The surface that the binder covers on this target, excinuclease ABC subunit C from Candidatus Giovannonibacteria, joins a stretch of helix to a neighbouring strand and the loops beside them. The protein belongs to a bacterial DNA repair system, and the sequence used here may be only one domain of it. The binder is a nanobody, numbered sequentially along the chain rather than by an antibody scheme.

Target sequence: MYFVYVLQSQKDGIIHIGSTGNVEKRLLAHNAGKVSYTKHKKPWQLIYREEVRDKHRAFSLERFYKTPQGQSILKKKIESKSQA
Starting binder: QVQLQESGGGLVQAGGSLRLSCVASGRTSSTRQHVWFRQAPGKERKFVAAIGKSVTDEAESVKGRFTISRDNAKNTVHLQMNSLKPEDTAVYYCHSVNLRNFRNYWGKGTQVTVSS

Predicted complex (target, then binder):
């Protein structure tokens, strides 16, 4: 079981989109400064996650969400979740 | 609704110990991740230690000196801080994330001051 997740930097508000088999461990890695790409923008807040069947589908969805069309769809999903 | 309250801070001499507590009011869940951060004046907020349902971790700068633990019956997360150094001086913040609904909560912080 895999996930696509979105983090928001509490330092400057920029988002990071990733995929993982374990969201809890991955969020800890980002906040512990163990991920070179994100360490300078910690702490990170988890603002969205979406379960996907497997690793390949999670990677494909992550790539899609990084496109302009995908980001528009993702933004709507994040906004509808926060209203719940 | 979850509210967080930190306690246990104070002034201590180098080499001493403090035990911080973070009490969560409201519904507790095994899907929660609790994180301690600290922030020295003029510095970035930095990771200290975390505890979730399946994992614990400590920053390298505190490894072997600080231990995070959780008491679910009391809705409390603890940070045991031993062998304190002046560089540990900071405001310590408790943070909680519910991994099912993505709600995030911060405490107001507790001051830890380590004198040499």

On the target's helix, Glu24 is the acidic feature, with Leu27 and Leu28 offering grease and Lys25 a positive charge. The strand contributes Gln45, Leu46, Tyr48 and Arg49. Lys34 and Pro43 lie in loops. Against this, the starting binder sets Gln33 from CDR1, Ala50, Lys53, Val55 and Asp57 from CDR2, and Leu99, Phe102 and Asn104 from CDR3. Its framework helps too: Phe37, Arg45 and Phe47 make nonpolar contacts, and Glu44 pairs with target Lys11.

Everything here is computed, the structures and the verdicts on binding alike; nothing has been measured. Each round changes the best design so far, which we call the parent.

Round 1. Here p.Asp57Leu and p.Asn104Tyr are predicted to lower binding, so the parent stays. In the parent, Asp57 in CDR2 forms a salt bridge with target Lys34, while the side chain of Asn104 in CDR3 hydrogen-bonds to the backbone of target Leu46 and rests against Gln45. The variant's placement is too uncertain to read new contacts. A likely factor is charge: leucine cannot pair with a lysine. The two changes come together, so neither can be blamed alone.

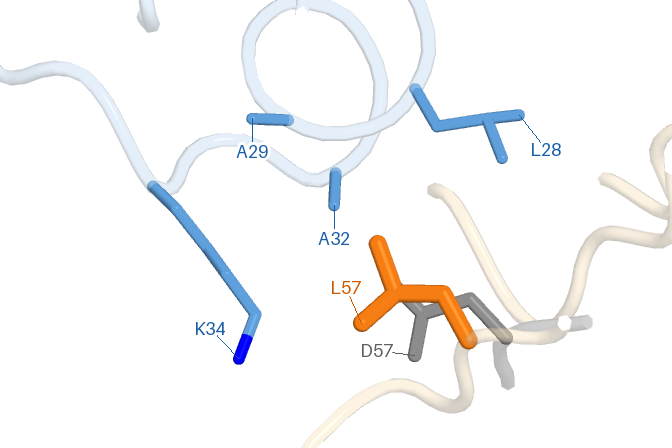
p.Asp57Leu beside target residues Leu28, Ala29, Ala32 and Lys34, with the old side chain in gray, the new one in orange and the target in blue. Here and below, any dashes link polar atoms that lie close in one sampled model; the text follows the consensus of the predictions, so the two can differ.

Round 2. According to the prediction, p.Ile51Ala and p.Gly52Lys together make the binder worse at holding the target. The parent is kept. Both residues sit in CDR2, where they only graze target Glu24. A lysine near a glutamate looks attractive on paper, but the model gives no dependable placement for the variant, so we cannot say whether they meet. The contacts do not explain the loss.

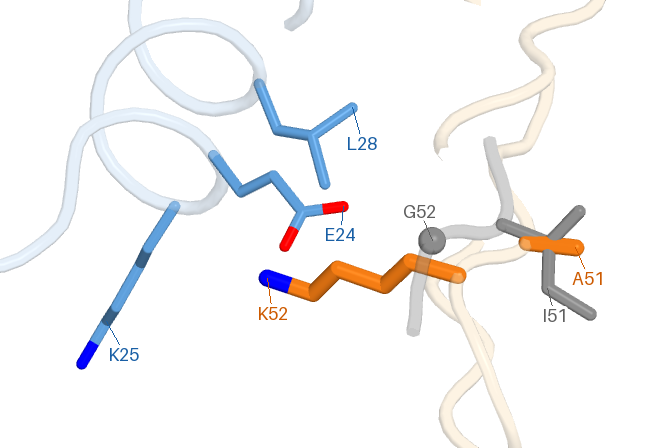
p.Ile51Ala and p.Gly52Lys near target residues Glu24, Lys25 and Leu28.

Round 3. Here's my read on p.Ser54Gly with p.Phe102Ala: probably a large gain in affinity, going by the prediction. This pair becomes the new parent. Ser54, in CDR2, has only slight contact with target Asn22 and Glu24, and Gly54 has none that lasts. In CDR3, Phe102 lies against Leu46, Tyr48, Arg49 and Lys81; the smaller Ala102 keeps to Leu46, Ile47 and Tyr48. Elsewhere, Phe47 gains Leu28 as Ala50 loses it. Perhaps a small residue simply fits better at 102, though the round cannot separate that from the glycine.

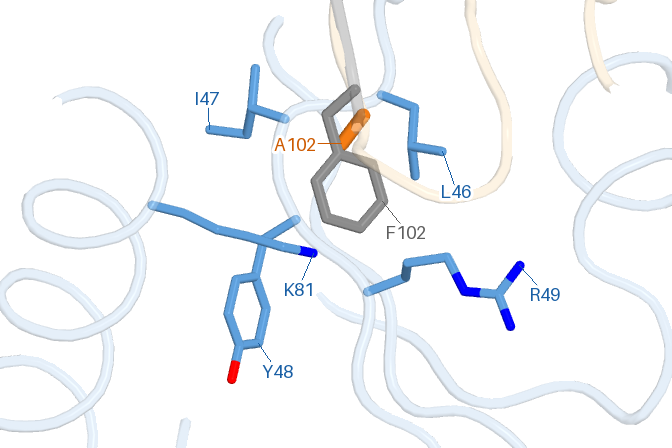
p.Phe102Ala with target residues Leu46, Ile47, Tyr48, Arg49 and Lys81.

Round 4. With p.Ala102Trp and p.Asn104Leu in place, predicted binding falls a long way, and the parent remains. Both changes are in CDR3, over the target's strand. Ala102 was nestled on Leu46, Ile47 and Tyr48, and Asn104 held the backbone of Leu46 through its side chain. The new contacts cannot be read with confidence. One plain inference is that leucine, having no polar group in its side chain, cannot replace asparagine's hydrogen bond; the bulky tryptophan may add to the trouble.

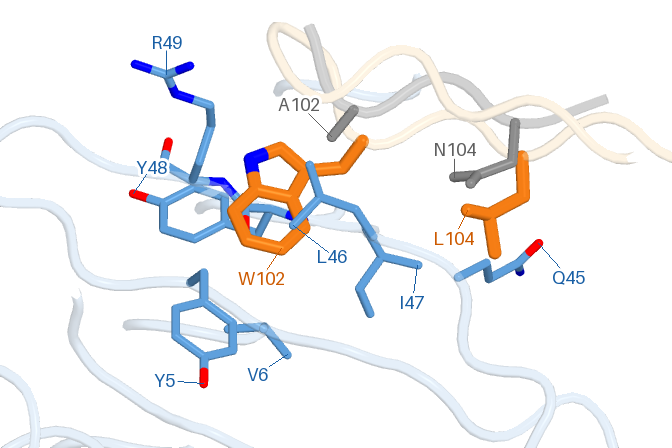
p.Ala102Trp and p.Asn104Leu, laid onto the parent's pose, with target residues Tyr5, Val6, Gln45, Leu46, Ile47, Tyr48 and Arg49.

Round 5. In the binder, p.Gly52Ala and p.Ala102Leu, when compared with the parent, produce much looser binding by prediction. The parent stands. This time the contacts are readable: Ala52 in CDR2 now rests on target Glu24, which glycine only brushed, and Leu102 in CDR3 touches Leu46, Tyr48 and Arg49, giving up Ile47. That is a fair set of contacts for so large a loss, and they do not explain it. More touching is not the same as better binding.

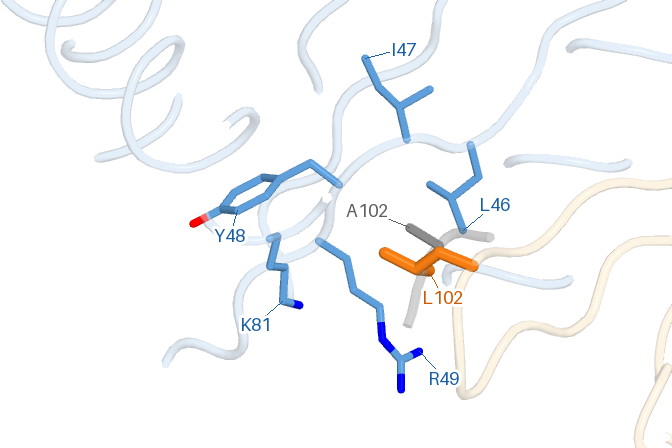
p.Ala102Leu with target residues Leu46, Ile47, Tyr48, Arg49 and Lys81.

Round 6. Consequence of p.Gln33Phe and p.Leu99Arg: binding that is predicted to be greatly weakened. We go on with the same parent. Gln33 in CDR1 uses its side chain to hydrogen-bond to the backbone of target Glu24. Leu99 in CDR3 lies against that same Glu24, and its own backbone hydrogen-bonds to Arg49. The variant has no trustworthy placement. Phenylalanine cannot make glutamine's side-chain hydrogen bond, which may be part of the cost, but the arginine arrives at the same time.

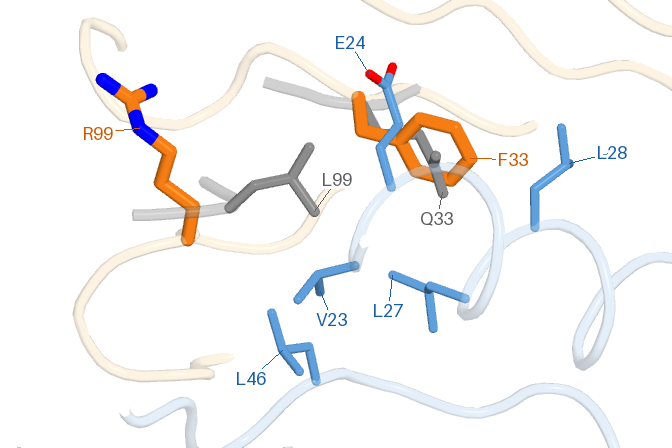
p.Gln33Phe and p.Leu99Arg, laid onto the parent's pose, with target residues Val23, Glu24, Leu27, Leu28 and Leu46.

Round 7. Here p.Gly52Tyr and p.Asp57Tyr are predicted to lower binding greatly, and the parent is unchanged. Both sit in CDR2: Gly52 skims Glu24, and Asp57 holds its salt bridge to target Lys34. The new side chains cannot be located reliably. Tyrosine is normally uncharged, so the likely loss is the pairing with Lys34, the same reasoning as for leucine at 57. How much the tyrosine at 52 contributes is unknown.

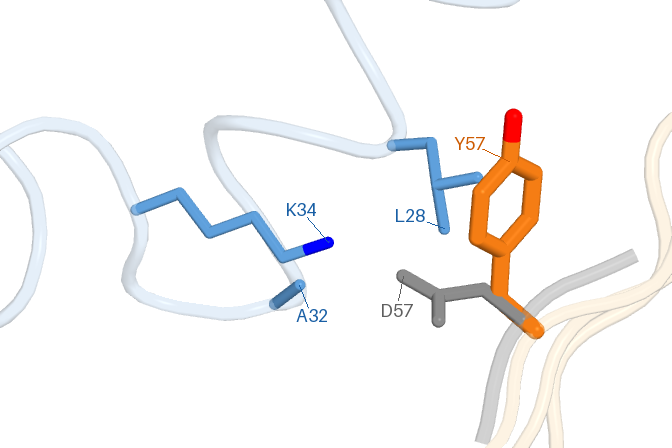
p.Asp57Tyr, laid onto the parent's pose, with target residues Leu28, Ala32 and Lys34.

Round 8. According to the prediction, p.Gln33Glu and p.Leu99Met together make the binder far worse at holding the target. The parent is retained. Here CDR1 trades a neutral amide for a negative charge beside target Glu24, while CDR3 swaps one nonpolar side chain for another. No contacts can be read from the uncertain model. Repulsion between two acids is a reasonable suspicion, but methionine's share remains open.

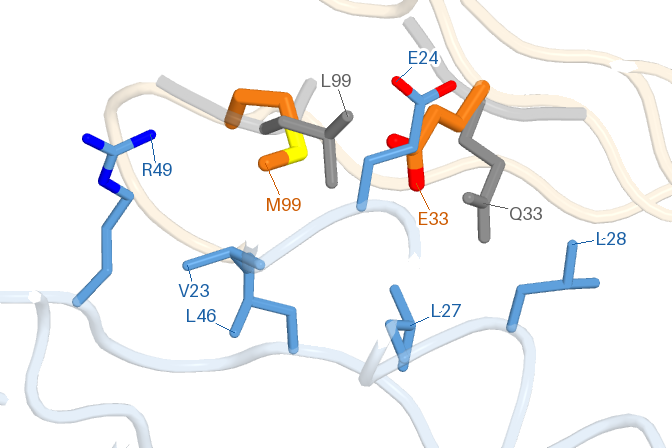
p.Gln33Glu and p.Leu99Met, laid onto the parent's pose, with target residues Val23, Glu24, Leu27, Leu28, Leu46 and Arg49.

Round 9. Here's my read on p.Val55Leu with p.Asn101Ser: probably a gain in affinity, as the model predicts it, and a plain one. The pair is carried forward as the new parent. In CDR2, Val55 has only light contact with target Lys25 and Leu28, whereas Leu55 settles against Glu24. In CDR3, Asn101 grazes Lys81 and Ser101 makes no lasting contact. Ala50 also regains Leu28. Leucine's extra size may help it reach the helix, although the serine came with it.

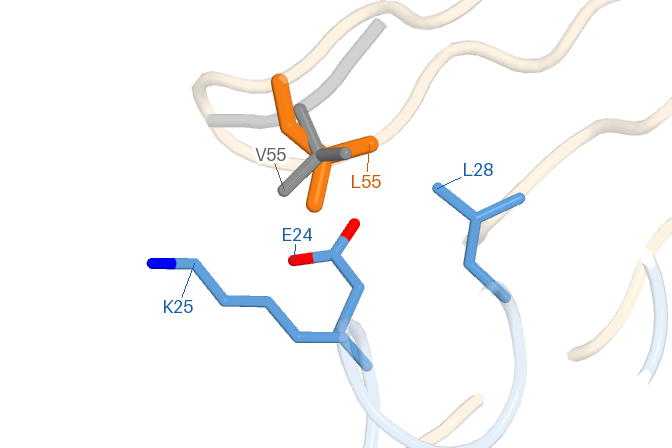
p.Val55Leu with target residues Glu24, Lys25 and Leu28.

Round 10. With p.Arg103Asn and p.Asn104Asp in place, predicted binding falls sharply, so the parent holds. These are neighbours in CDR3. Arg103 lightly touches target Ser82 and Gln83; Asn104 contacts Gln45 and hydrogen-bonds through its side chain to the backbone of Leu46. The variant's contacts are not dependable. Aspartate is close to asparagine in size but exchanges the amide for a negative charge, and that may upset the hydrogen bond.

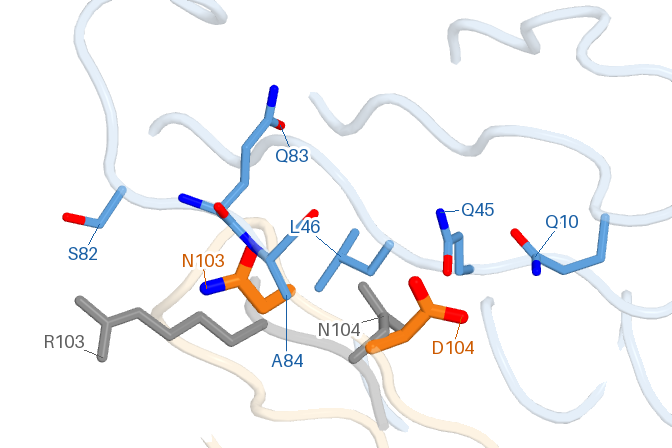
p.Arg103Asn and p.Asn104Asp, laid onto the parent's pose, with target residues Gln10, Gln45, Leu46, Ser82, Gln83 and Ala84.

Round 11. In the binder, p.Gln33His and p.Val97Tyr, when compared with the parent, produce much looser binding by prediction. Neither is kept. Gln33 again gives up its hydrogen bond to the backbone of Glu24, and Val97 in CDR3 gives up its place against target Leu46. Where the replacements go is unclear. Histidine can hydrogen-bond in principle, so lost polarity is not a full answer; tyrosine's greater bulk at 97 is another candidate.

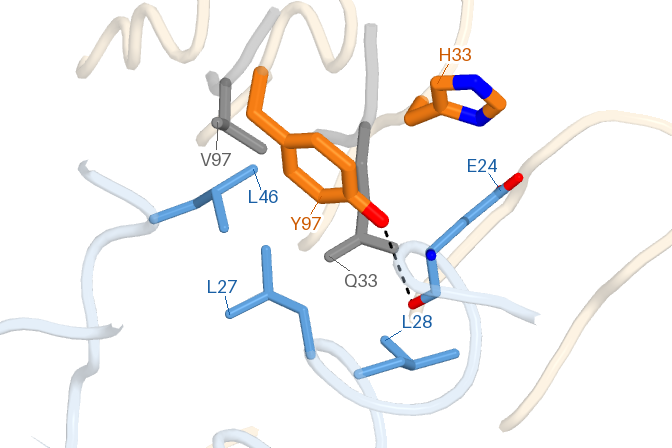
p.Gln33His and p.Val97Tyr with target residues Glu24, Leu27, Leu28 and Leu46.

Round 12. Consequence of p.Gln33Ile and p.Ala50Phe: binding that is predicted to be greatly weakened, with the parent left in place. Now we can see the contacts. Ile33 lies against Glu24 but cannot make glutamine's side-chain hydrogen bond. Phe50, in CDR2, touches both Glu24 and Leu28, where alanine reached only Leu28. Leu55 adds Lys25 and Val97 adds Leu27. The lost hydrogen bond may matter, yet the added contacts sit oddly with so large a drop.

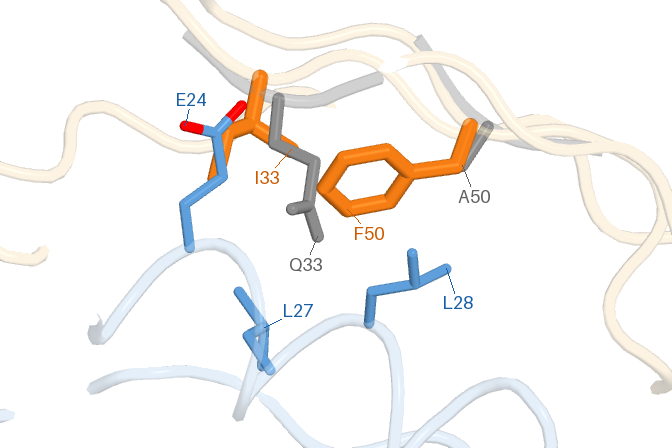
p.Gln33Ile and p.Ala50Phe with target residues Glu24, Leu27 and Leu28.

Round 13. Here p.Lys53Pro and p.Asp57Glu are predicted to raise binding, and they go forward in the new parent. Both are in CDR2. Lys53 loses its backbone hydrogen bond to target Glu24, and Pro53 only skims that residue, but the backbone of Gly54 now makes such a bond. Glu57 keeps the salt bridge with Lys34 and also reaches Leu28. Leu55 gains Lys25 and Leu28, while Phe47 loses Asn31. Glutamate keeps the negative charge on a longer side chain, a plausible help, though proline's share is not isolated.

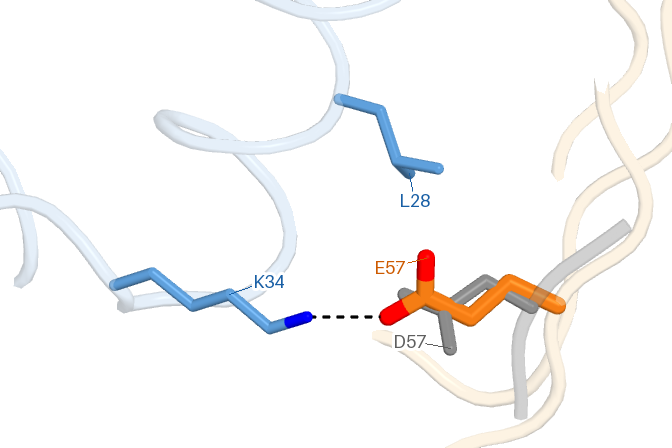
p.Asp57Glu with target residues Leu28 and Lys34.

Round 14. According to the prediction, p.Gln33Val and p.Asn104Thr together make the binder far worse at holding the target. The parent stays. Both positions use side chains to hydrogen-bond to the target's backbone, Gln33 at Glu24 and Asn104 at Leu46. The variant cannot be placed reliably. Valine has no polar group to offer, and threonine, though polar, lacks asparagine's amide; either loss could contribute.

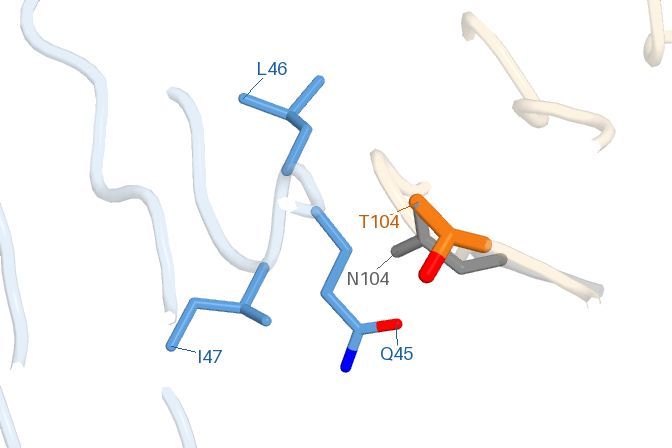
p.Asn104Thr, laid onto the parent's pose, with target residues Gln45, Leu46 and Ile47.

Round 15. Here's my read on p.Pro53Ala with p.Arg103Ser: probably a loss in affinity, by the model's prediction. The parent is kept. Ala53 brings back a backbone hydrogen bond to Glu24, but Gly54 loses its own. In CDR3, Arg103 brushes target Ala84, and Ser103 touches nothing steadily. Val97 also leaves Leu46, and Ala102 leaves Tyr48. The thinner CDR3 contact fits the loss, but which change causes it is unclear.

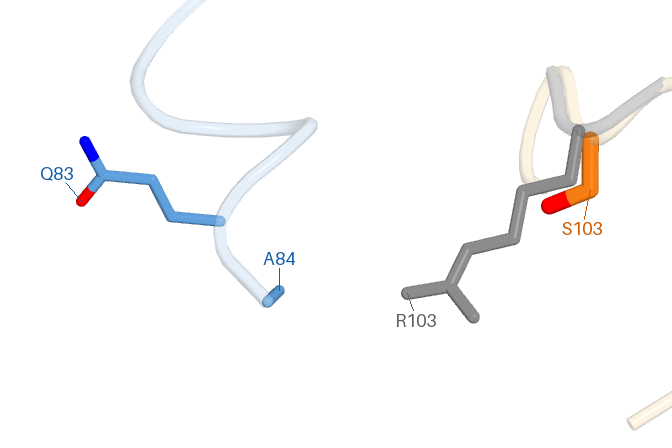
p.Arg103Ser with target residues Gln83 and Ala84.

Round 16. With p.Ala102Val and p.Asn104Asp in place, predicted binding falls far, and the parent carries on. Ala102 sits on Leu46, Ile47 and Tyr48, beside Asn104 with its hydrogen bond to the backbone of Leu46. The new contacts are not readable. Valine is only modestly larger than alanine, so size at 102 is at most a tentative reason; the acid at 104 again replaces the amide.

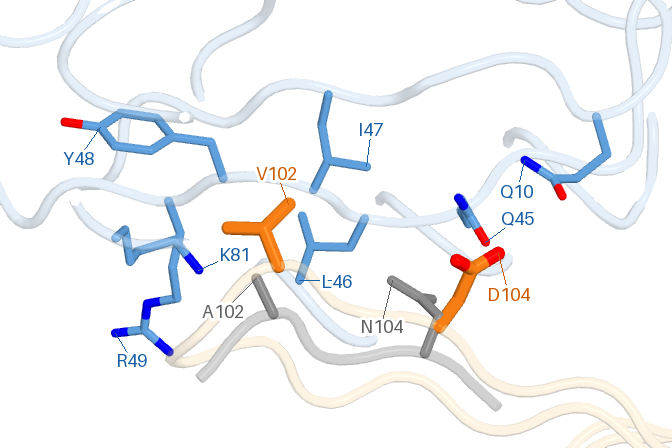
p.Ala102Val and p.Asn104Asp, laid onto the parent's pose, with target residues Gln10, Gln45, Leu46, Ile47, Tyr48, Arg49 and Lys81.

Round 17. In the binder, p.Glu58Tyr and p.Arg100Asp, when compared with the parent, produce equivalent binding by prediction, so the parent is not replaced. Residue 58, in CDR2, has no lasting target contact before or after. In CDR3, Arg100 only brushes target Arg49, whereas Asp100 forms a salt bridge with it, as opposite charges can. Pro53 also comes to rest on Glu24. Even so, the new salt bridge brings no predicted net benefit.

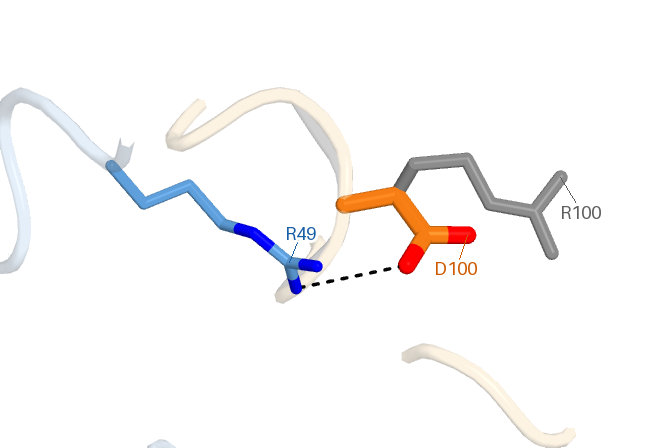
p.Arg100Asp with target residue Arg49.

The best design is therefore the parent from round 13. It carries p.Lys53Pro, p.Ser54Gly, p.Val55Leu, p.Asp57Glu, p.Asn101Ser and p.Phe102Ala, and is predicted to bind far better than the start. Its modelled interface deserves moderate confidence.

Final binder: QVQLQESGGGLVQAGGSLRLSCVASGRTSSTRQHVWFRQAPGKERKFVAAIGPGLTEEAESVKGRFTISRDNAKNTVHLQMNSLKPEDTAVYYCHSVNLRSARNYWGKGTQVTVSS

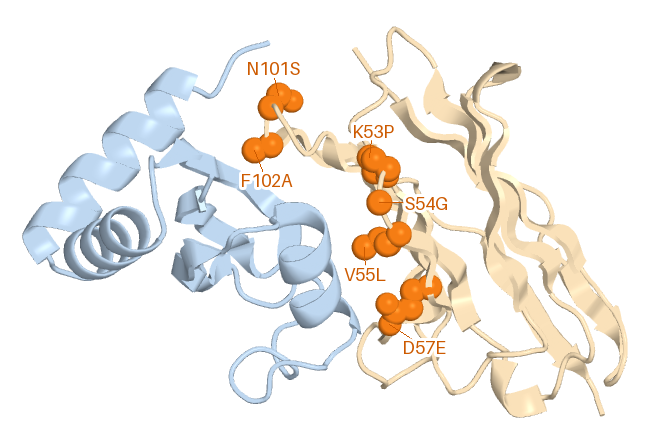
The whole final complex, with the target in pale blue, the binder in pale orange and the side chains that differ from the start as orange spheres.

What does this target want from a binder? For the helix, the predictions favor glutamine at 33, bonding to the backbone of Glu24: phenylalanine, glutamate, histidine, isoleucine and valine all go with large losses, though each arrives with a second change. They favor leucine at 55, lying along Glu24, Lys25 and Leu28, and an acid at 57 facing Lys34, with glutamate in the best design and the uncharged replacements in losing pairs. Glycine at 52 is the safer choice, since lysine, alanine and tyrosine all appear in losing pairs.

For the strand, they favor a small alanine at 102 and an asparagine at 104. Tryptophan, leucine and valine at 102 all accompany large losses, and no replacement for Asn104 succeeds, but these too are paired results. Leu99 and Val97 are best left alone on present evidence. Proline at 53 and glycine at 54 belong to winning pairs, without proof that either helps by itself. The framework contacts, including Phe37 and Arg45 at Pro43, were never varied, so their importance is untested.

What to avoid, then, is giving up the amides at 33 and 104, removing the negative charge at 57, or adding bulk at 102 merely to gain contact. Rounds 5, 12 and 17 teach the same caution: an added contact, even a salt bridge, need not improve predicted binding.